Interviewer: Let's open on the starting design and how it sits. The target is a DUF4443 domain-containing protein from a Hadesarchaea archaeon, possibly one domain of it, and the binder is an 85-residue minibinder.
Target sequence: MGRGPLPKFTEVHVRAALELIHRMGRVGRPLLGKKLGLGEGSTRDLLLLLKKRGLVKPSRGGHVLTEKGRKKLGEPMKFVKLDCGELTVGEVDVAVLVKDAAEKVRGGIEERDEAIKMGAQGATVLVFKEGGLYFPDSGKRVEGRIGKELVENLKPREGDVIIIGTGKNEVEAEMGARAAAMRLERKR
Starting binder sequence: MIRVESKEKNEELEKLVQDNLKKLGFKKGKTDYKSLPSSPIDIYDPSGKPIFDAFFSRRIAPSIFKLVVKDKKTKERHTLLVYLE

In silico complex, binder last:
């Protein structure tokens, strides 16, 4: 995973860490670093920050969420690995649903740029409306099998957004999708 | 007015992409950050057959952006730099 000379962590990594620990129950430092695409030093610093914020605590063989950590996490994002074919530039694609965000999308460029800054090769943003998925810049509908699979796996409703992070591997694709989704959630 | 460079120095590919971008109206002063497509576009061969998906990456400099073309058949990827002159 490469983004600049010395990888550092961001709020995207904070959210990803809490979500991973929640899902796994207990996570050690090596697995956390691997899953988030962080080096050993950055992973150590991330865990120190999470402990200082009271969000995680040591447990035998790793770290677990505190009650405060579980509350801070809120609703976990739903990620789905799919082959999105001609929709994406990368070798591996990971899609995520962002609820009720269609009105905040203005072409999808800002979301793509956030994914790239996180280390992905790109991100594709689709708006769900009138039973279909559409590119927000052209208004073109996503046709065929890929559109059906995205809808079946993520079950969007009117006004939802699907973001597909894409990269060389699953870590890059997922972290890109997460960064783009978080950017979109914060937009007004 | 448009110059395209590939890592492989593939002049045939560079000319093909250059010609397609000219048809789409890419030129200095009209193509800014907000006008770059966020969705993939088709690149056509001289016979009119679509052969690549083109993906725009972020702008590198005011008149330079990165483009990746993905072969529709083989899925091979080629990175290109586009200079708007």
């Amino acid at each position: 995973m490469g983004r600049g000379p010395l990888p550092k962590f961001t709020e995207v990594h904070v959210r990803a860490a809490l979500e991973l620990i929640h899902r796994m129950g207990r996570v050690g430092r090596p697995l956390l670093g691997k899953k988030l695409g962080l080096g050993e030093g950055s992973t150590r610093d991330l865990l120190l920050l999470l402990k200082k914020r009271g969000l995680v605590k040591p447990s035998r063989g790793g770290h677990v969420l505190t009650e405060k950590g579980r509350k801070k996490l809120g609703e976990p994002m739903k990620f789905v690995k799919l082959d999105c074919g001609e929709l994406t530039v990368g070798e591996v694609d990971v899609a995520v649903l962002v609820k009720d965000a269609a009105e905040k999308v203005r072409g999808g460029i800002e979301e793509r740029d956030e994914a790239i800054k996180m280390g992905a090769q790109g991100a594709t943003v689709l708006v769900f409306k009138e039973g279909g998925l559409y590119f927000p810049d052209s208004g073109k509908r996503v046709e065929g099998r890929i559109g059906k699979e995205l809808v079946e796996n993520l079950k969007p409703r009117e006004g939802d957004v699907i973001i597909i992070g894409t990269g060389k591997n699953e870590v890059e694709a997922e972290m890109g999708a997460r960064a783009a989704a978080m950017r979109l959630e914060r937009k007004r | 007015m448009i110059r395209v460079e590939s890592k492989e120095k593939n002049e045939e590919l560079e000319k093909l992409v250059q010609d397609n971008l000219k048809k789409l109206g890419f030129k200095k002063g009209k193509t800014d950050y907000k006008s770059l497509p966020s969705s993939p576009i088709d690149i056509y061969d001289p016979s009119g057959k679509p052969i690549f998906d083109a993906f725009f990456s972020r702008r590198i400099a005011p008149s330079i952006f990165k483009l990746v073309v993905k072969d529709k058949k083989t899925k091979e990827r080629h990175t290109l730099l586009v200079y708007l002159e």

Designer: The binder makes contact through one loop and three strands. Its loop, Tyr33 to Pro40, meets the target's Gly107 to Asp113 and Phe135 to Asp137. There Ser38 and Ser39 both hydrogen-bond to the target's Asp137, and Pro40 rests on Phe135. The binder's strands cover target residues 85 to 91: Phe55 sits on Leu87, Thr88 and Val89, Lys70 hydrogen-bonds to the backbone of Gly85 and Thr88, and Arg77 forms a salt bridge with Glu91. One blemish is binder Asp53, an acid close to the target's acidic Glu86. Every structure and every outcome we discuss is computed; nobody has measured any of it.

Interviewer: Start in the loop, with S38R. What is at stake?

Designer: Ser38's side chain hydrogen-bonds to Asp137 and to the backbone of Gly107, and the residue nestles on Gly108 and Ile109. The variant comes out far behind the starting design in the prediction. Arg38 can't be placed reliably, so its contacts are unknown. Perhaps a long, charged side chain is too big for this spot. Ser38 stays.

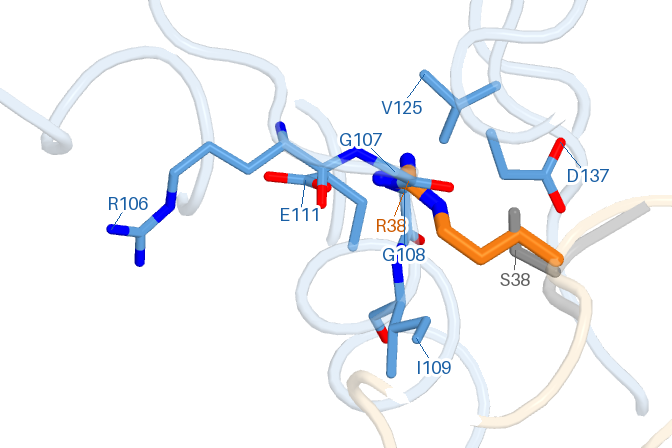
Binder replacement S38R laid onto the earlier pose, with the old side chain gray, the new one orange and target residues, including Gly107, Ile109 and Asp137, blue. Here and below, any dashes link polar atoms that lie close in one sampled model; the description keeps to bonds found in a majority of the models.

Interviewer: Next is D19E, in the first helix.

Designer: Asp19 has no lasting contact with the target, and Glu19 has none either. The calculation sees practically no difference, which fits a swap of one acid for another away from the interface. The starting design remains the running best.

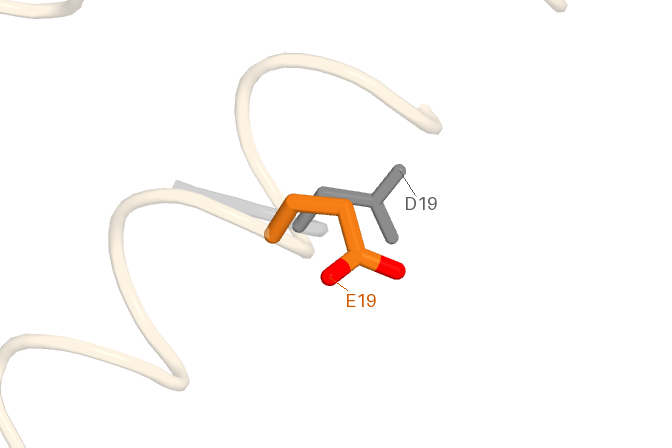
Binder replacement D19E, with no target residue close enough to be drawn.

Interviewer: Now three together: S35D + S38A + S57Q.

Designer: Ser35 has no steady partner, Ser38 has the contacts already described, and Ser57, on strand 3, only grazes Arg112 and Ile116. This variant is favored by the calculation and becomes the running best. Ala38 gives up the serine's side-chain hydrogen bonds but keeps its backbone one to Asp137 and its packing on Gly108 and Ile109. Gln57 gains a hydrogen bond to the backbone of Gln121, a likely help, though the three aren't separated.

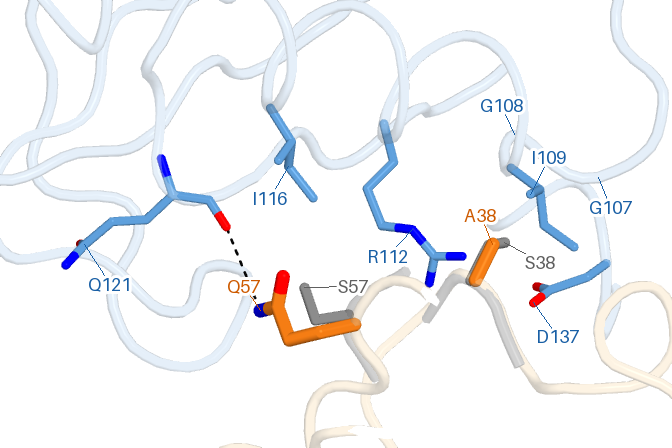
Binder replacements S38A and S57Q near target residues Gly108, Ile109, Gln121 and Asp137.

Interviewer: What about strand 3 again, with F56Y + Q57M + R58M?

Designer: Phe56 offers a backbone hydrogen bond to Arg112, Gln57 holds the backbone of Gln121, and Arg58 lies on Ile116. The trio comes out behind in the prediction, so all three are dropped. Tyr56 keeps the backbone bond, but Met57 only packs on Val89 and Gln121, and Met58 finds no steady contact. Losing glutamine's polar group may matter, though the replacements came together.

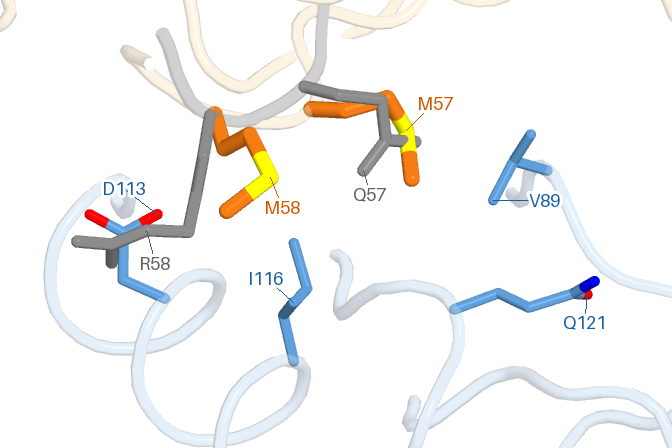
Binder replacements Q57M and R58M near target residues Val89, Asp113, Ile116 and Gln121.

Interviewer: K75R, on strand 5, keeps the charge. Does it change anything?

Designer: Lys75 has no steady contact in the model. With arginine there, the variant moves ahead of the running best and takes its place. Arg75 forms a salt bridge with the target's Asp83, the probable reason, even though the target's Arg145, also positive, is close by.

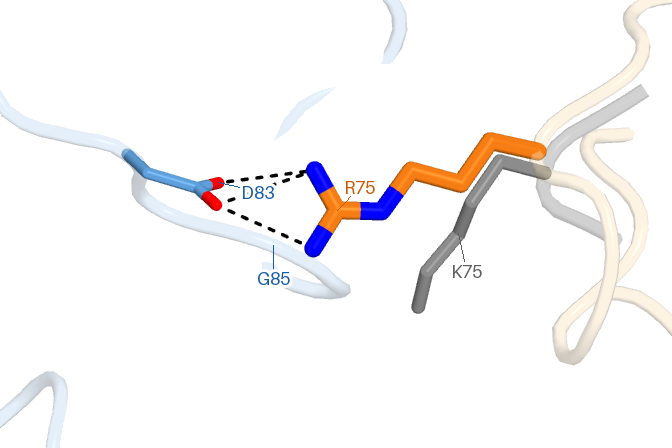
Binder replacement K75R beside target residues Asp83 and Gly85.

Interviewer: Then D53L + F56W + K72D, with two of the three facing Glu86.

Designer: Asp53 packs against Glu86 despite the matching charge, Lys72 forms a salt bridge with that same residue, and Phe56 has its backbone bond to Arg112. The calculation strongly disfavors this variant, and the running best stands. Leu53 still packs on Glu86 and Trp56 keeps the backbone bond, but Asp72 has no steady contact. Swapping a positive partner of Glu86 for an acid is a plausible cause, not an isolated one.

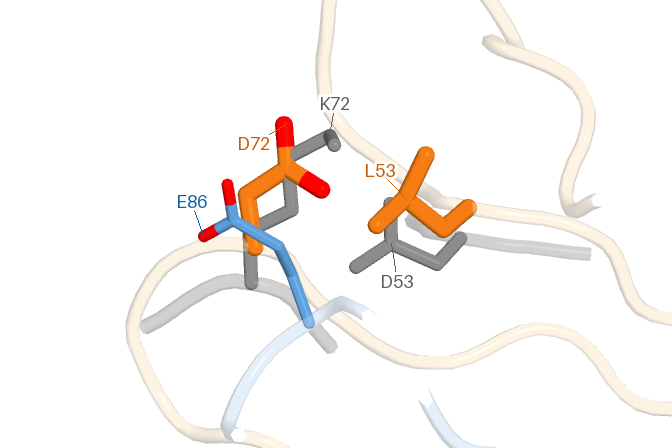
Binder replacements D53L and K72D near target residue Glu86.

Interviewer: L36Y + P37H + R75Y?

Designer: Leu36 lightly brushes Ile109, Pro37 makes a backbone hydrogen bond to Arg112, and Arg75 holds Asp83. The variant falls behind in the prediction and isn't kept. Tyr36 and His37 preserve those contacts, while Tyr75 merely skims Gly85 and Glu86. The lost salt bridge to Asp83 is the likeliest culprit, since tyrosine carries no positive charge.

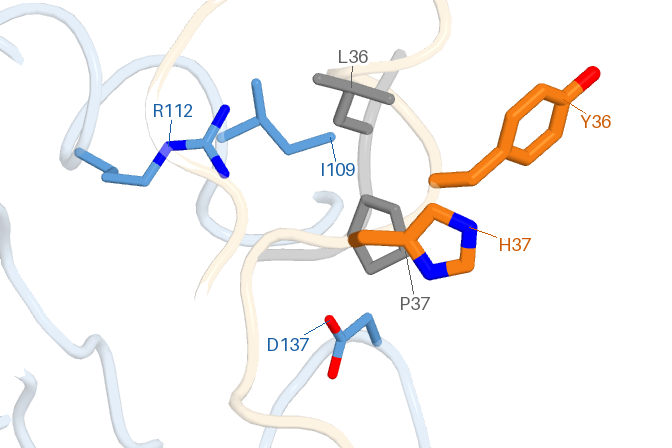
Binder replacements L36Y and P37H near target residues Ile109, Arg112 and Asp137.

Interviewer: Now three positive residues go at once: R58V + K70M + K72A.

Designer: Arg58 packs on Asp113 but sits near the target's Lys117. Lys70 hydrogen-bonds to the backbone of Gly85 and Thr88, and Lys72 pairs with Glu86. The prediction puts this variant far behind, so none is carried forward. Val58 and Met70 make only passing contact, and Ala72 makes nothing lasting. Losing the two lysines' polar contacts probably hurts, but their shares can't be told apart.

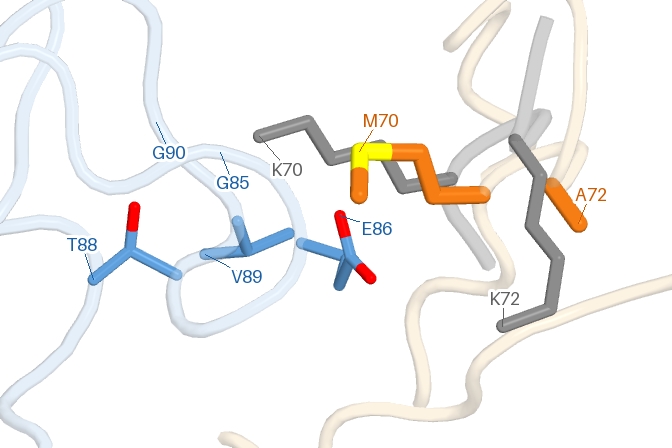
Binder replacements K70M and K72A near target residues Gly85, Glu86, Thr88 and Val89.

Interviewer: L36E + R58W + K70R keeps a positive charge at 70.

Designer: The old residues are familiar: Leu36 brushing Ile109, Arg58 on Asp113, Lys70 on the backbone of Gly85 and Thr88. Again the calculation places the variant far below the running best, which is unchanged. Yet Glu36 gains a salt bridge with Arg112, Trp58 packs on Asp113, Ile116 and Lys117, and Arg70 keeps both hydrogen bonds. Pro37 loses its backbone bond to Arg112, but the contacts don't clearly explain so large a drop.

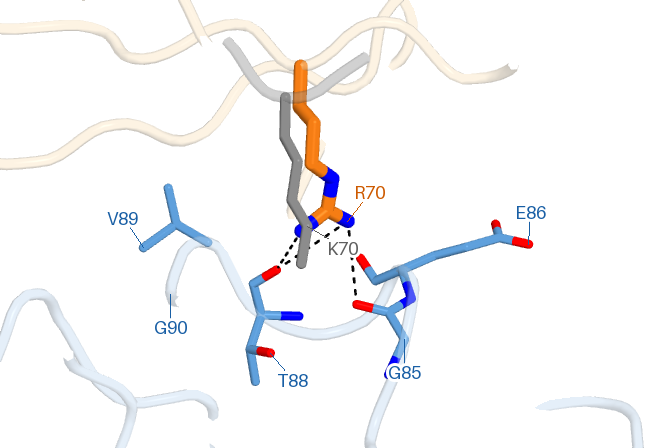
Binder replacement K70R near target residues Gly85, Glu86, Thr88 and Gly90.

Interviewer: And S39L + F55H + K70L?

Designer: Ser39 packs on Phe135 and hydrogen-bonds to Asp137 through both backbone and side chain. Phe55 covers Leu87, Thr88 and Val89, and Lys70 has its usual bonds. The variant is heavily disfavored and set aside. None of the three new side chains can be placed with confidence. Each change reverses the polarity of a contact residue, which may be the trouble, but blame can't be divided.

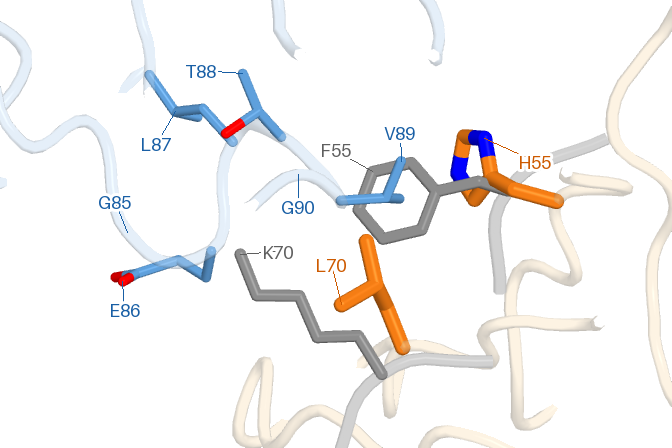
Binder replacements F55H and K70L near target residues Gly85, Leu87, Thr88 and Val89.

Interviewer: P40V + F55M + R77K looks gentler.

Designer: Pro40 rests on Phe135, Phe55 on Leu87 to Val89, and Arg77 pairs with Glu91. Still, the trio comes out behind, and the running best holds. Val40 shifts to Leu87 and Thr88, Met55 touches Val89, Arg112 and Gly122, and Lys77 hydrogen-bonds to Gln121 instead of pairing with Glu91. That lost salt bridge could contribute, as could either other change.

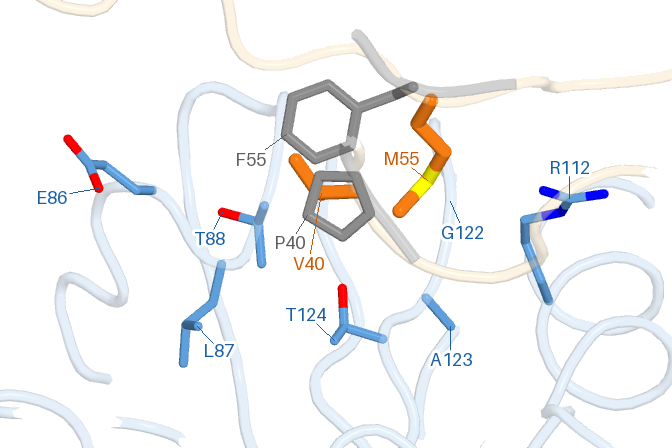
Binder replacements F55M and P40V near target residues Leu87, Thr88, Arg112 and Gly122.

Interviewer: Here is position 70 by itself: K70Y.

Designer: Lys70 still bonds to the backbone of Gly85 and Thr88 and packs on Val89. The single replacement lands far behind in the prediction, so lysine stays. Tyr70's contacts can't be read reliably. The likely loss is lysine's positive, flexible side chain, which an aromatic ring doesn't replace.

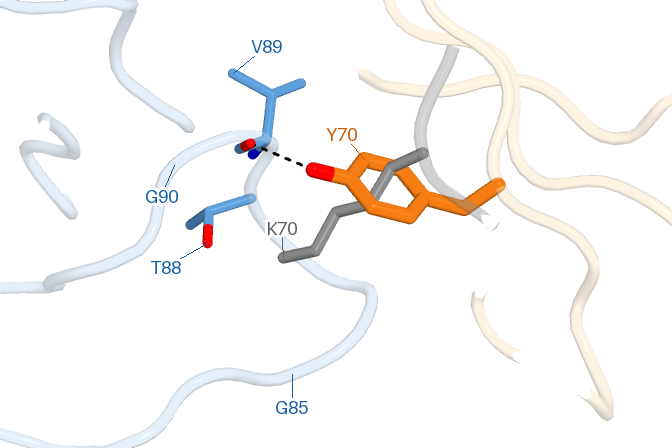
Binder replacement K70Y near target residues Gly85, Thr88, Val89 and Gly90.

Interviewer: D53T also stands alone.

Designer: Asp53 is the acid lying against Glu86. Its replacement is favored by the calculation, and Thr53 joins the running best. Thr53 only grazes Glu86, while Lys72 now packs on it as well. Relief from two like charges side by side is the natural inference.

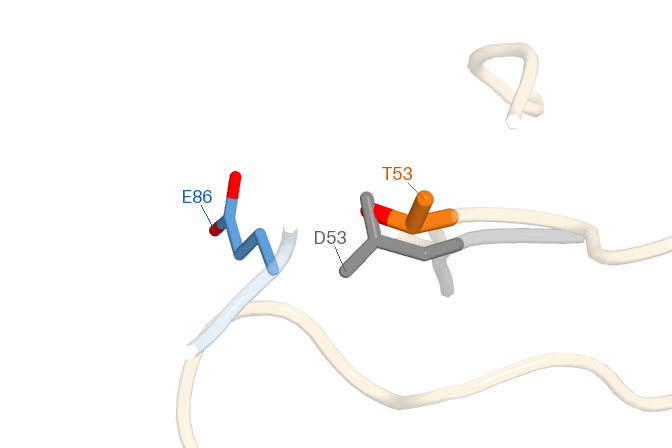
Binder replacement D53T beside target residue Glu86.

Interviewer: P40A, then, at the end of the loop?

Designer: Pro40 packs on Phe135. Trimmed to alanine, the variant drops far behind, and proline is retained. Ala40 has no steady contact, so the smaller side chain probably gives up the packing on Phe135. An extra hydrogen bond from Lys70 to the backbone of Gly90 doesn't offset that in the prediction.

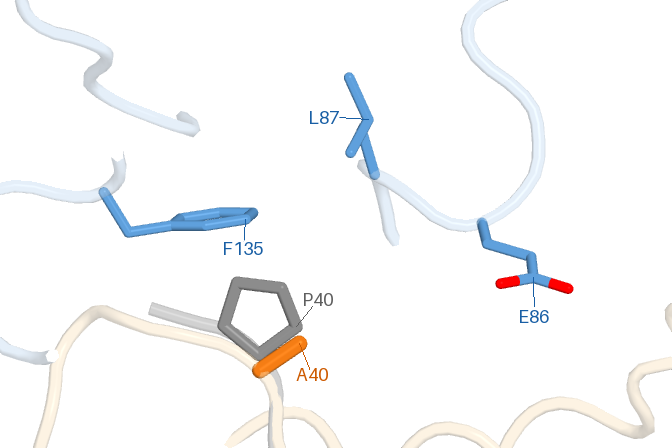
Binder replacement P40A near target residues Glu86, Leu87 and Phe135.

Interviewer: Q18A + Y33E + R58M brings Met58 back in new company.

Designer: In the running best, Gln18, Tyr33 and Arg58 all lack steady target contacts. This variant comes out ahead and becomes the running best, with all three replacements carried forward. The new residues have no steady contacts either, so the interface doesn't explain the gain, and no single replacement can claim it.

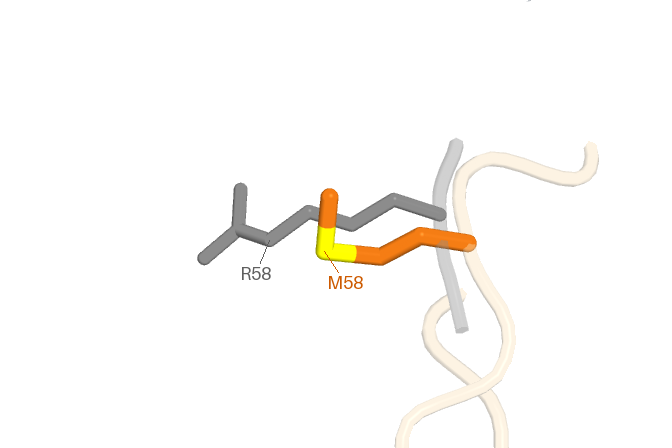
Binder replacement R58M, with no target residue close enough to be drawn.

Interviewer: E76K reverses a charge on strand 5.

Designer: Glu76 has no steady contact with the target, and neither does Lys76. The prediction barely distinguishes the two, as one might expect away from the interface. Glu76 stays.

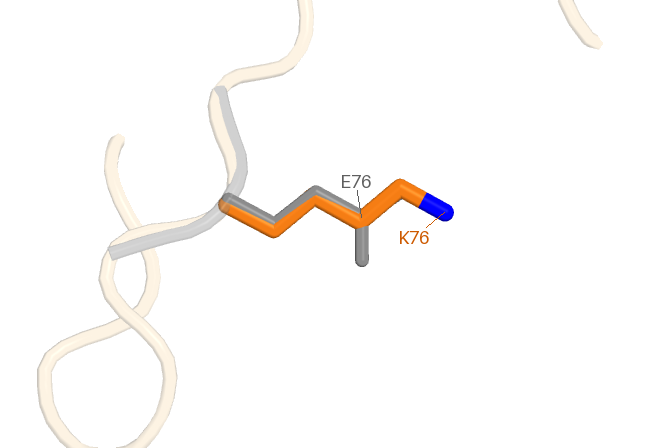
Binder replacement E76K, with no target residue close enough to be drawn.

Interviewer: And A38V, back in the loop?

Designer: Ala38 packs on Gly108, Ile109 and Arg112. The slightly larger valine is disfavored by the calculation, so alanine remains. Val38 actually touches more, reaching Gly107 and Asp137 and making a backbone hydrogen bond to Asp137, but Leu36 loses its backbone bond to Arg112. Added bulk may disturb the loop, though the contacts alone don't settle it.

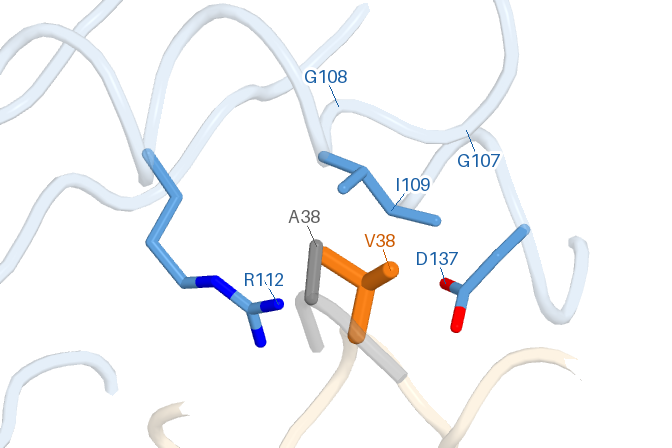
Binder replacement A38V near target residues Gly107, Gly108, Ile109, Arg112 and Asp137.

Interviewer: So which design stands at the end?

Designer: The variant with Q18A + Y33E + R58M, which also carries S35D, S38A, S57Q, K75R and D53T. It is predicted to be far better than the starting design.
Final binder sequence: MIRVESKEKNEELEKLVADNLKKLGFKKGKTDEKDLPASPIDIYDPSGKPIFTAFFQMRIAPSIFKLVVKDKKTRERHTLLVYLE

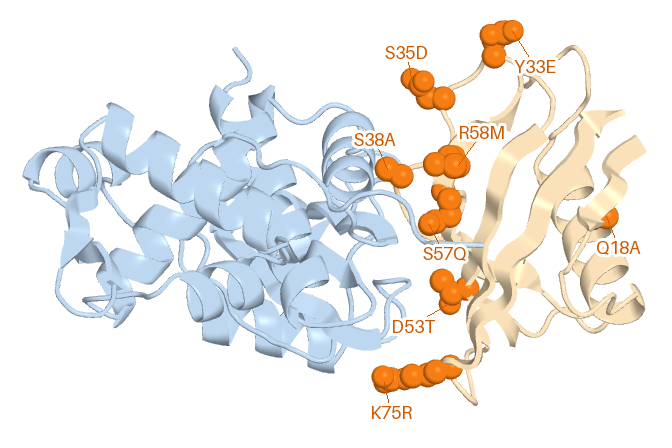
The whole final complex, with the target pale blue, the binder pale orange and the side chains that differ from the start shown as orange spheres.

Interviewer: What does this target want from a binder?

Designer: The predictions favor matching charge around the target's acids. Arginine at 75 suits Asp83, and an uncharged threonine at 53 beats an acid beside Glu86. Lysine at 72 and arginine at 77 pair with Glu86 and Glu91; their replacements lost only in groups, so that support is weaker. Position 70 wants lysine: tyrosine alone fails badly, and methionine, leucine and even arginine sit in losing groups.

In the loop, keep position 38 small, since arginine and valine each fall behind alone. Keep proline at 40 against Phe135. Serine at 39 and phenylalanine at 55 look worth keeping for Asp137 and the Leu87 to Val89 stretch, though they were only tested in company. Glutamine at 57 is promising on the same terms. Avoid acids facing Glu86, bulk at 38 and the loss of lysine at 70. And don't judge by contact alone: Val38 touches more and is still predicted to be worse.